Engineer: Let's start with the two chains. The target is a DegV family protein from a viral metagenome, possibly one domain of a longer protein.
Target sequence: MPIILISVDSANKNLSEFDKMGDVVVDVVLESTDVRSKAIGDFLSTKMLLKTRLSLDRLDERGVDESEIDAGIRMQAAVNMLRKLNIQNAMIISHHSVFNSWNKGVIKDEWDIIGMT
The binder is a 70-residue minibinder.
Starting binder sequence: QSFLPIEKVERDPEALALRLPIWQQEKKEAGIVVSPEEAADLISRVIRFASENGYSVEFESLTQATIRRQ

Predicted complex (target, then binder):
């Protein structure tokens, strides 16, 4: 099942491409508590159907004293929660520091769609 | 209309807080009316359970919430 990953660090370049999708329905959006993540979620809610939105501090930017391993573990926990709840279509709005700690290179400069396994 | 005790379905406080807005969206799509009193009671129980287990939960709406570790 695909997960749409959106980074606040590159989001302004990517948001217009969602207009092309037209009929996208997202069952669950997980957002960091960063105001930029909220702004992206708010903007996308005017363009597509976001059925449920949850802001989670586990998706916040990597802490100054936080290891890559620990940031990756908390990102993985968010993905595992989506699997546990059998979410069909999901979006995660977070930060390059979190995504790269979880899976280096999973997002380069833009949004991406990945499969959940 | 009796409400299912969702805190017995999910023991992880963070996942439980996620299940509530998902459940409310499912009821809305099914056309099932949930009284304001039933909705408020469920929200209060989820918040209390989460708080007892180290999380704060705030609901901005029936389908939007913020979850923080205390």
């Amino acid at each position: 099942m695909p997960i749409i990953l959106i980074s606040v660090d590159s989001a302004n370049k990517n948001l217009s491409e969602f207009d092309k999708m037209g009929d996208v329905v997202v069952d669950v959006v997980l957002e960091s508590t960063d105001v930029r993540s909220k702004a992206i979620g708010d903007f996308l809610s005017t363009k597509m159907l976001l059925k449920t939105r949850l802001s989670l501090d586990r998706l916040d930017e990597r802490g100054v004293d936080e290891s890559e391993i620990d940031a990756g573990i908390r990102m993985q926990a968010a993905v595992n929660m989506l699997r546990k709840l059998n979410i069909q279509n999901a979006m995660i709005i977070s930060h390059h520091s979190v995504f790269n700690s979880w899976n280096k290179g999973v997002i380069k400069d833009e949004w991406d769609i990945i499969g959940m396994t | 209309q009796s409400f299912l005790p969702i805190e017995k379905v999910e023991r992880d406080p963070e996942a439980l807080a996620l299940r509530l807005p998902i459940w409310q969206q499912e009821k809305k799509e099914a056309g099932i009316v949930v009284s304001p009193e039933e909705a408020a009671d469920l929200i209060s129980r989820v918040i209390r359970f989460a708080s007892e287990n180290g999380y704060s939960v705030e609901f901005e709406s029936l389908t939007q919430a913020t979850i923080r570790r205390q």
Where does the binder sit?

Analyst: On a mixed patch of the target. Its middle is nonpolar: Val28, Leu30, Leu54 and Leu56 from strands, Met81, Leu82 and Leu85 from helices, and Ile87 from a loop. Charged residues surround it: Lys38, Lys51, Arg53, Arg58 and Lys84 are positive, Asp42 and Asp57 negative.

Two parts of the binder cover this patch. Helix 1 lays Leu18 against target Val28, Leu54 and Leu85, with Ile22 on Val28 and Pro21 on Thr52. Its acids Glu14 and Glu29 pair with target Arg58 and Lys51, and Glu10, in the loop before it, pairs with Lys84. Strand 2 runs beside the target strand holding Arg53 to Leu56, joined to it by backbone hydrogen bonds.

Engineer: How are the mutants judged?

Analyst: By computation alone: the structures are predicted, and each effect comes from comparing a prediction model's interface scores, with nothing measured. Each mutant is compared with the current lead, which at first is the starting design.

Engineer: First, a double mutant: Glu14 to Trp in helix 1 and Thr63 to Trp in the loop before strand 2.

Analyst: It underperforms the current lead in silico, so neither mutation is kept. Glu14 pairs with target Arg58, though it also sits near the like-charged Asp57. Trp14 gives up that salt bridge and lies across Leu56, Arg58, Ala77, Ala78 and Met81. Residue 63 keeps its backbone hydrogen bond to Arg53, and binder Asp12 picks up a salt bridge with Arg58. Perhaps broad aromatic contact doesn't repay the lost charge pair at 14, but the two mutations aren't separated.

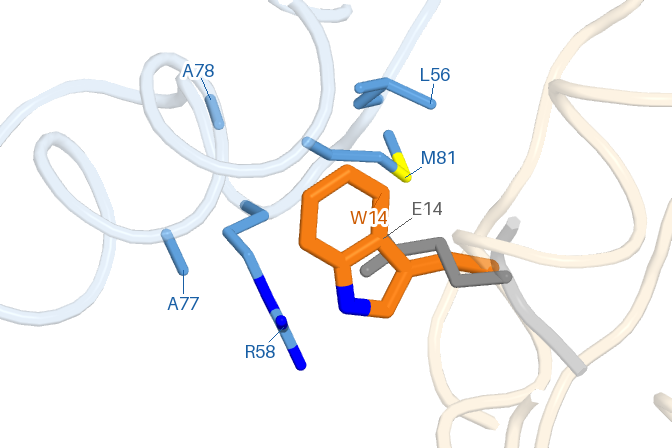
Close-up of Glu14 to Trp, old side chain gray and new one orange, with target Leu56, Arg58, Ala77, Ala78 and Met81 in blue. Here and below, any dashes link polar atoms that lie close in one sampled model; the text goes by what most predictions agree on, which may be fewer bonds.

Engineer: Leu18 to Lys, in the middle of helix 1?

Analyst: This one is predicted to be strongly damaging, and Leu18 stays. Leu18 rests on target Val28, Leu54 and Leu85, all nonpolar. The model finds no placement it trusts for the mutant, so there are no new contacts to read. A likely reason is that a positive charge is poorly suited to a greasy surface.

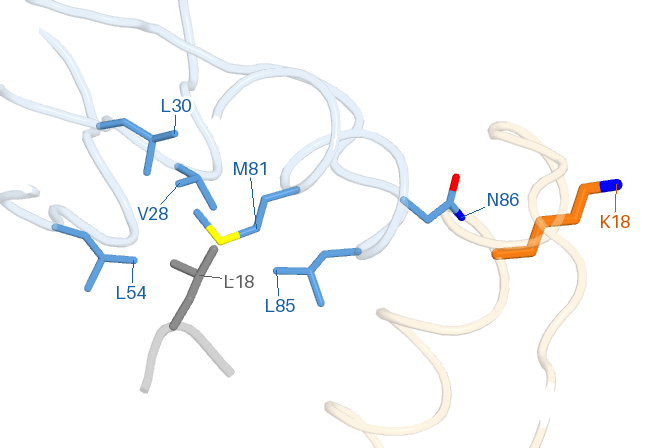
Close-up of Leu18 to Lys, the variant laid onto the earlier design's pose, with target Val28, Leu30, Leu54, Met81, Leu85 and Asn86.

Engineer: Ile67 to Asp, in strand 2?

Analyst: It falls far behind the current lead in silico and is dropped. Ile67 has two roles: its backbone hydrogen-bonds with target Ser55 and Asp57, while its side chain covers Leu56. With Asp67 the predicted pose is no longer reliable. The probable problem is an acid placed where a nonpolar side chain had met Leu56.

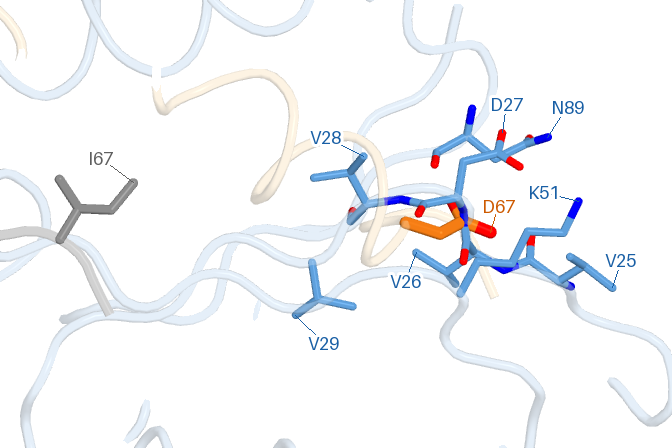
Close-up of Ile67 to Asp, the variant laid onto the earlier design's pose, with target Val25, Val26, Asp27, Val28, Val29, Lys51 and Asn89.

Engineer: Ile22 to Leu, one helical turn after Leu18?

Analyst: That mutation is predicted to be tolerated, scoring about level with the current lead, which stays as it is. Ile22 touches target Val28; Leu22 leans on Ile87 instead. The two side chains are equally nonpolar and alike in size, which may be why the swap costs so little.

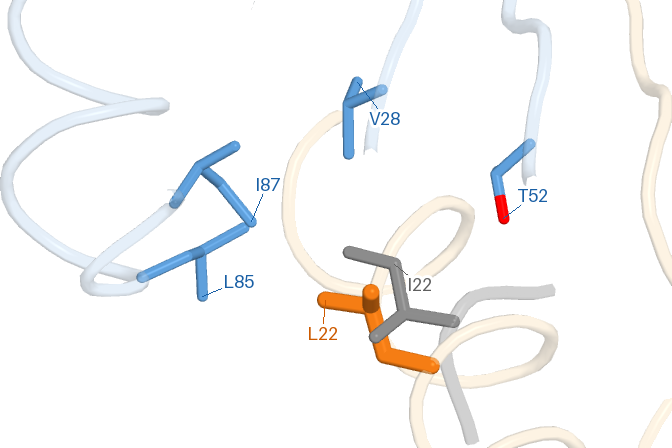
Close-up of Ile22 to Leu, with target Val28, Thr52, Leu85 and Ile87.

Engineer: Next, Glu14 to Gln together with Thr66 to Ser, in strand 2.

Analyst: The pair is predicted to be strongly damaging, and the current lead is unchanged. Glu14 holds the salt bridge with target Arg58, and Thr66 sits against Ser55. The model can't place the mutant with confidence. Gln14 has no charge to offer Arg58, a plausible cost, but Ser66 may contribute too.

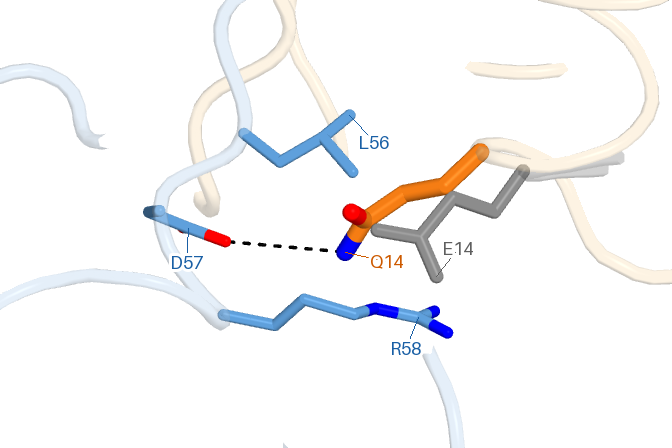
Close-up of Glu14 to Gln, with target Leu56, Asp57 and Arg58.

Engineer: And Glu29 to Gly, near the end of helix 1, with Gln64 to Phe in strand 2?

Analyst: Far worse than the current lead in silico; both mutations are discarded. Glu29 forms a salt bridge with target Lys51, and Gln64 lies along Arg53. The mutant has no trustworthy pose. Gly29 has no side chain to reach Lys51, which could account for part of the loss, but the share due to Phe64 is unknown.

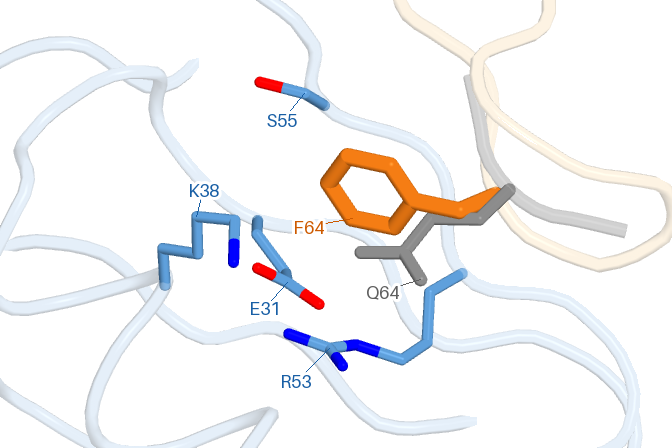
Close-up of Gln64 to Phe, with target Glu31, Lys38, Arg53 and Ser55.

Engineer: Back to position 22: Ile22 to Val?

Analyst: It underperforms in silico, by a plain margin rather than a large one, and Ile22 is retained. Ile22 rests on target Val28. Val22 makes only light contact with Val28 and Ile87. Valine is one carbon shorter, so it probably fills this spot less well than isoleucine or leucine.

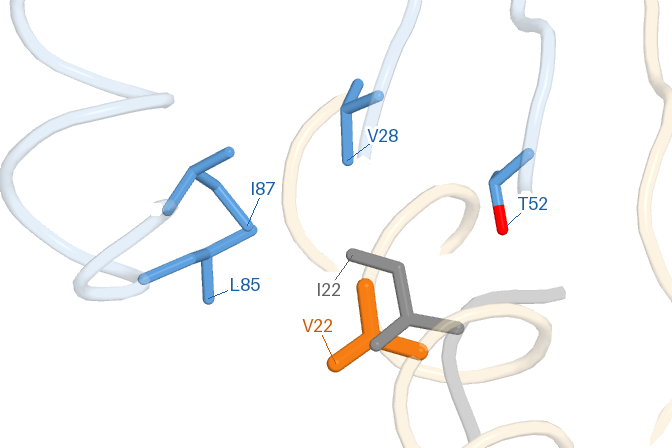
Close-up of Ile22 to Val, with target Val28, Thr52, Leu85 and Ile87.

Engineer: Gln64 to Arg, in strand 2?

Analyst: This mutant outperforms the current lead in silico, so Arg64 is carried forward. Gln64 only lay along target Arg53. Arg64 keeps that contact and adds a salt bridge with Asp42, although it also comes near two like charges, Lys38 and Arg53. The new charge pair with Asp42 is the likeliest gain. The helix shifts its contacts as well: Asp12, Ala15 and Arg19 now all reach Lys84, while Pro21 leaves Thr52.

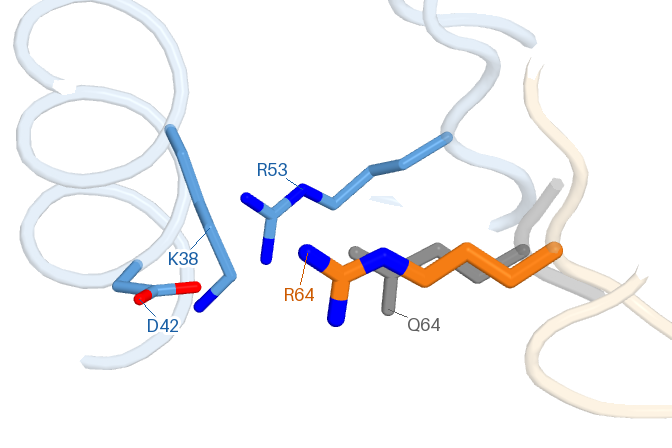
Close-up of Gln64 to Arg, with target Lys38, Asp42 and Arg53.

Engineer: With Arg64 in place, Ala65 to Leu, next door in strand 2?

Analyst: It is predicted to be strongly damaging, and Ala65 stays. Ala65 contributes a backbone hydrogen bond with target Ser55. Leu65 keeps that bond, adds one with Arg53 and touches Leu54, so on paper it gains contacts. Ala15 and Arg19, however, lose theirs with Lys84. The contacts alone don't explain so large a drop; the bulkier side chain may simply be hard to fit there.

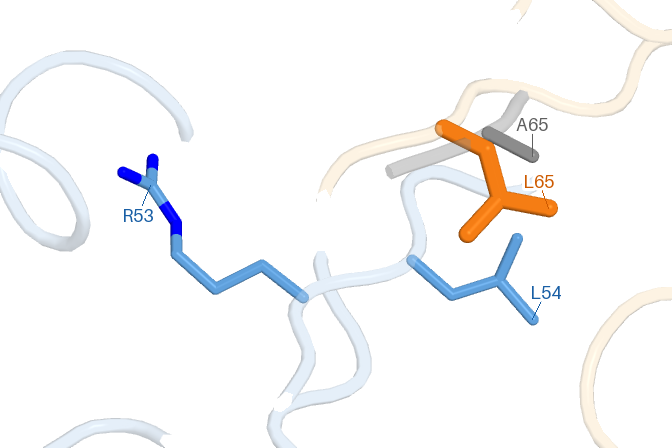
Close-up of Ala65 to Leu, with target Arg53 and Leu54.

Engineer: Arg64 to Val?

Analyst: Far behind the current lead in silico, so Arg64 remains. Val64 still touches target Arg53 but can't pair with Asp42. Losing that salt bridge is the natural suspect. Some helix contacts move too, with Leu18 regaining Val28 while Ala15 and Arg19 let go of Lys84.

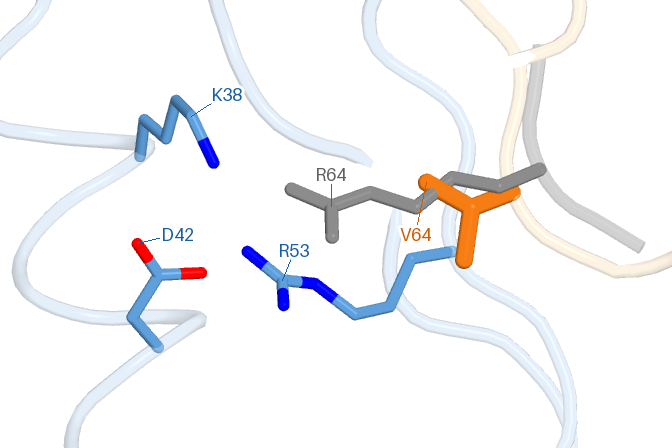
Close-up of Arg64 to Val, with target Lys38, Asp42 and Arg53.

Engineer: Ile22 to Val again, now on the Arg64 background and joined by Ile43 to Lys in helix 2?

Analyst: Together they are predicted to be strongly damaging; neither is kept. In the current lead Ile22 covers target Val28, Thr52 and Leu54, whereas Val22 only grazes Val28, Thr52 and Ile87. The smaller side chain may again be a cost. Residue 43 has no steady contact with the target before or after, so the interface doesn't show what Lys43 adds to the loss.

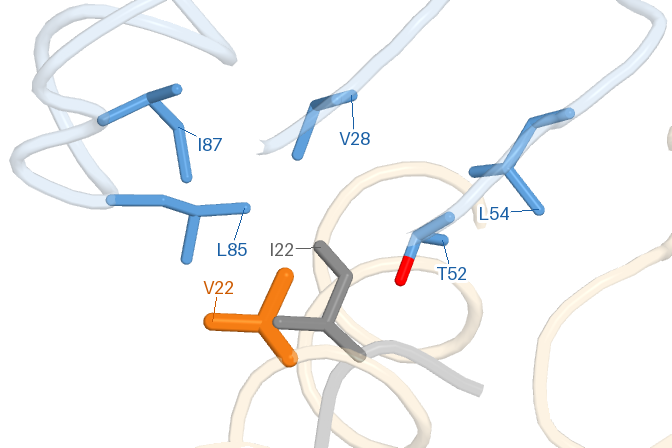
Close-up of Ile22 to Val, with target Val28, Thr52, Leu54, Leu85 and Ile87.

Engineer: Arg64 to Thr?

Analyst: Again a large loss in silico, and the current lead holds. Thr64 has only slight contact with target Arg53 and none with Asp42. Like valine, threonine is uncharged and short, which fits the idea that the charge at 64 matters. Ile22 also loses its contact with Leu54.

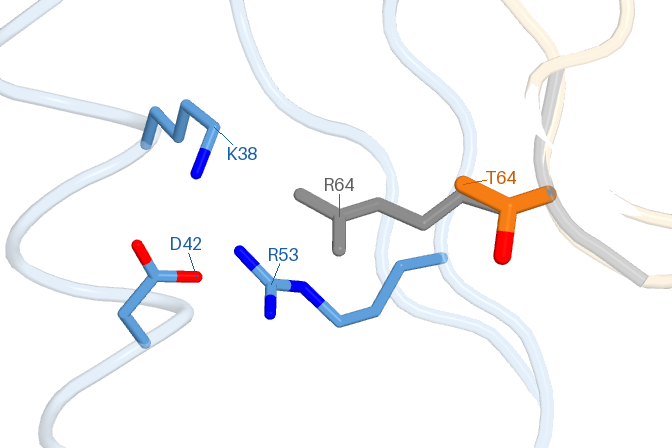
Close-up of Arg64 to Thr, with target Lys38, Asp42 and Arg53.

Engineer: Leu18 to Arg?

Analyst: The mutant underperforms the current lead in silico, and Leu18 is kept. Leu18 now lies on target Leu54, Met81 and Leu85. Arg18 makes no lasting contact with the target, and the whole binder is predicted in a different pose. As with lysine, a charged side chain seems a poor match for this nonpolar ground.

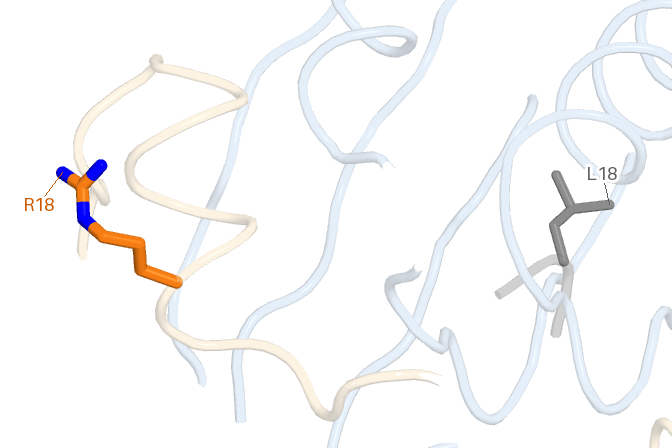
Close-up of Leu18 to Arg, the old binder laid onto the new pose, with no target residue close enough to be drawn.

Engineer: Arg19 to Ile in helix 1, with Ala65 to Val in strand 2?

Analyst: Predicted to be strongly damaging as a pair, so both are rejected. The Arg19 side chain hydrogen-bonds to the backbone of target Lys84 and rests on Leu85, while Ala65 hydrogen-bonds with Ser55 through its backbone. No dependable pose emerges for the mutant. Ile19 can't make that side-chain hydrogen bond, a possible cost, but Val65 could matter as much.

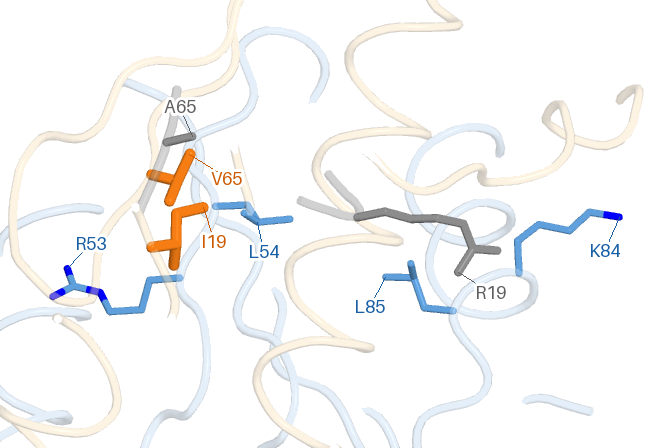
Close-up of Arg19 to Ile and Ala65 to Val, with target Arg53, Leu54, Lys84 and Leu85.

Engineer: Ile67 to Val with Arg68 to Gln, both in strand 2?

Analyst: The pair is predicted to be tolerated, roughly equal to the current lead, which is left as it is. Val67 keeps the backbone hydrogen bonds with target Ser55 and Asp57, stays on Leu56 and adds Leu54. Gln68 still touches Thr33 and Asp57, as Arg68 did. Valine probably serves because it is nonpolar too. Asp12, Ala15 and Arg19 lose their contacts with Lys84, with no evident net penalty.

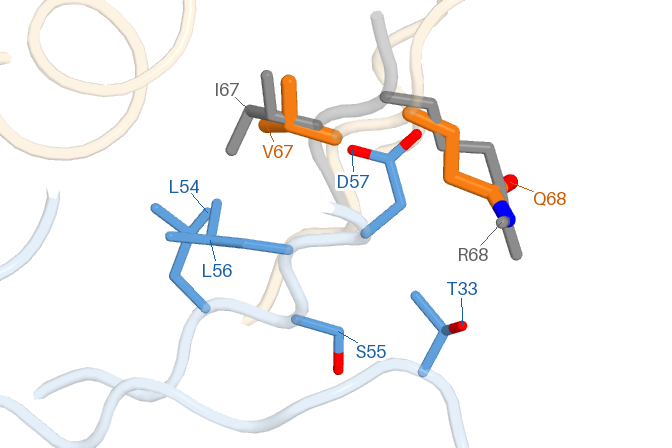
Close-up of Ile67 to Val and Arg68 to Gln, with target Thr33, Leu54, Ser55, Leu56 and Asp57.

Engineer: Leu18 to Phe with Ala65 to Met?

Analyst: Much worse than the current lead in silico; neither goes forward. Leu18 sits on target Leu54, Met81 and Leu85, and Ala65 bonds to Ser55 through its backbone. The mutant's pose can't be relied on. Phe18 is still nonpolar, so polarity isn't the issue there. Both new side chains are larger, and crowding is possible at either site.

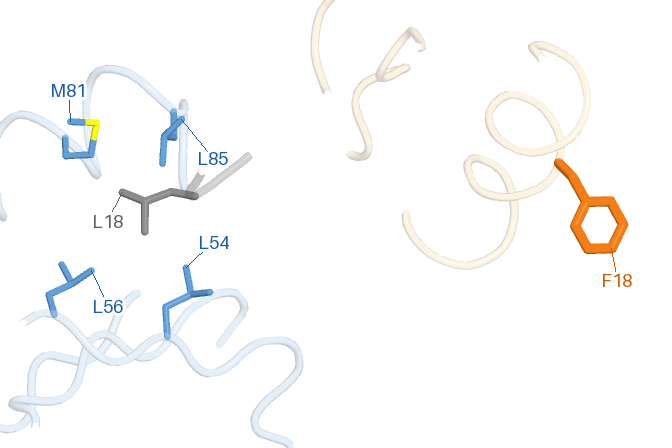
Close-up of Leu18 to Phe, the variant laid onto the earlier design's pose, with target Leu54, Leu56, Met81 and Leu85.

Engineer: Ala15 to Ser in helix 1, plus Arg68 to Ala in strand 2?

Analyst: This combination is predicted to be strongly damaging, and both original residues stay. Ala15 touches target Met81 and Lys84; Arg68 lies against Thr33 and Asp57. The model settles on no reliable pose. Ala68 is too short to reach as Arg68 does, and Ser15 brings a polar group towards Met81. Either could hurt, and the contacts don't say which does.

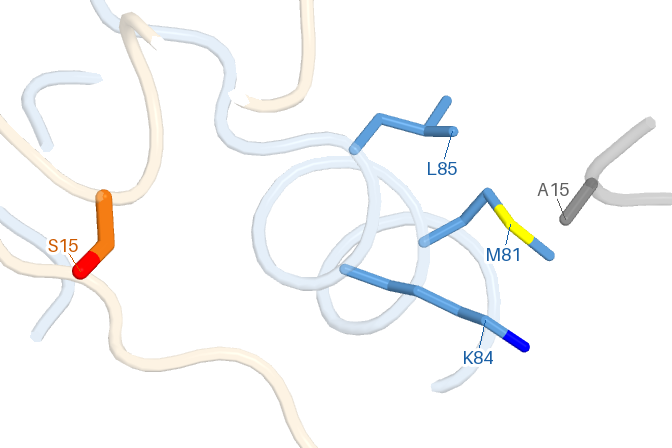
Close-up of Ala15 to Ser, the variant laid onto the earlier design's pose, with target Met81, Lys84 and Leu85.

Engineer: Ile22 to Val with Arg69 to Ile, at the end of strand 2?

Analyst: They underperform in silico, and the current lead stands. Arg69 has a salt bridge with target Asp57 as well as a backbone hydrogen bond to it. Ile69 keeps only the backbone bond and moves onto Arg58. The binder takes up a different pose, in which Val22 lightly touches Asp23, Val24 and Val25. The lost charge pair may contribute, but the shifted pose blurs any assignment.

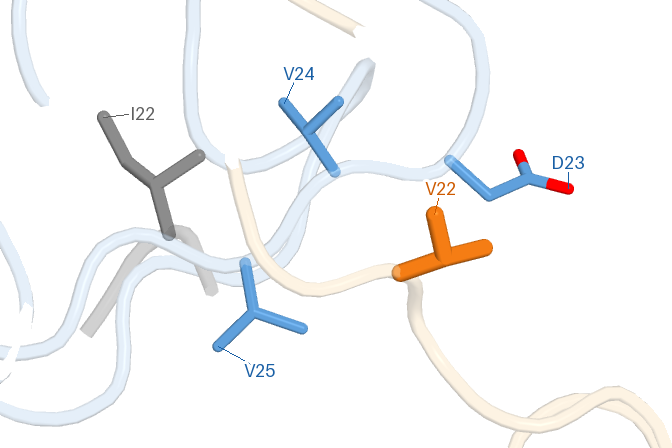
Close-up of Ile22 to Val, the old binder laid onto the new pose, with target Asp23, Val24 and Val25.

Engineer: Pro21 to Leu with Ile22 to Val, side by side in helix 1?

Analyst: The double mutant outperforms the current lead by a large margin in silico, and both mutations are carried forward. Pro21 rests on target Leu54; Leu21 covers Thr52 as well. Val22 has only light contact with Val28, Thr52 and Ile87. Leu18 regains Val28 and Gln25 gains Thr52, while Asp12, Ala15 and Arg19 give up Lys84. Leu21's larger nonpolar side chain is the likelier source of the gain, since Val22 is in every other mutant that carries it a losing change. Leu21 is never tried alone, though, so the credit isn't settled.

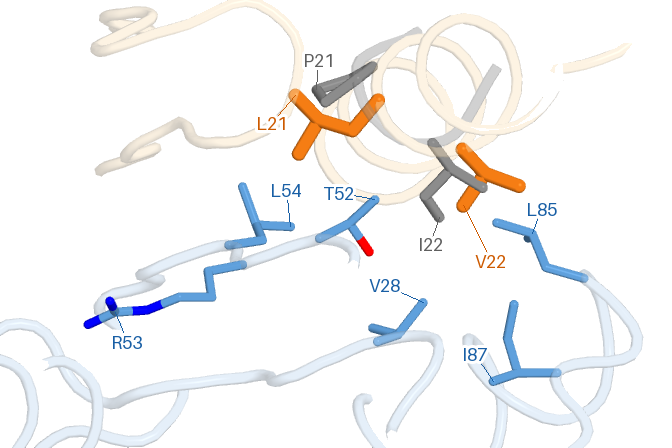
Close-up of Pro21 to Leu and Ile22 to Val, with target Val28, Thr52, Arg53, Leu54, Leu85 and Ile87.

Engineer: So which design ends up as the overall best?

Analyst: That last one. It differs from the start by Leu21, Val22 and Arg64, and is predicted to be far better than the starting design, with an interface the model places confidently.
Final binder sequence: QSFLPIEKVERDPEALALRLLVWQQEKKEAGIVVSPEEAADLISRVIRFASENGYSVEFESLTRATIRRQ

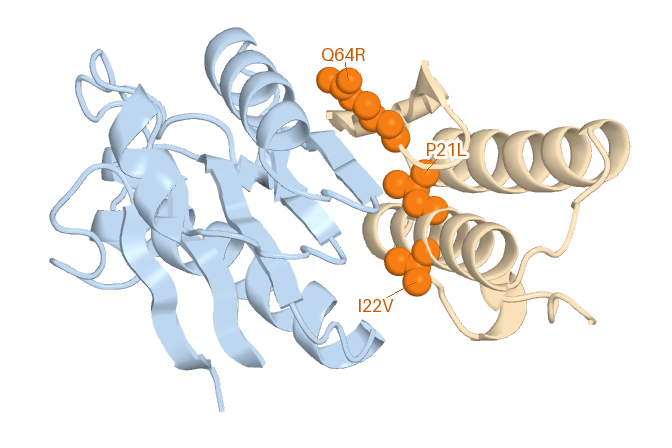
The whole final complex, target pale blue and binder pale orange, with the side chains that differ from the start as orange spheres.

Engineer: What does this target want from a binder?

Analyst: First, a nonpolar helix face. The predictions favor leucine at 18, over target Val28, Leu54, Met81 and Leu85. Lysine and arginine both lose there, and phenylalanine loses in a pair. Leucine at 21, over Thr52 and Leu54, looks promising, though it is tested only alongside Val22. At 22, isoleucine and leucine score alike in the starting design, and valine appears in a winner only next to Leu21.

Second, a strand that pairs with target Arg53, Ser55 and Asp57 through its backbone. Position 67 needs a nonpolar side chain over Leu56: valine is tolerated in a pair, aspartate strongly disfavored. Position 65 seems to want to stay small, since leucine alone is costly, and valine and methionine both fail in pairs.

Third, charges matched to their partners. Arginine at 64, facing Asp42, is the best-supported case: it beats glutamine, and valine and threonine both fall far short. Glutamates at 14 and 29, facing Arg58 and Lys51, fit the same logic, but are changed only in pairs. Glu10, facing Lys84, is never tested.

What to avoid, then, is charge over the nonpolar centre, bulk at 65, and an uncharged residue at 64. These are the predictions' preferences; whether any of these designs really binds is unknown.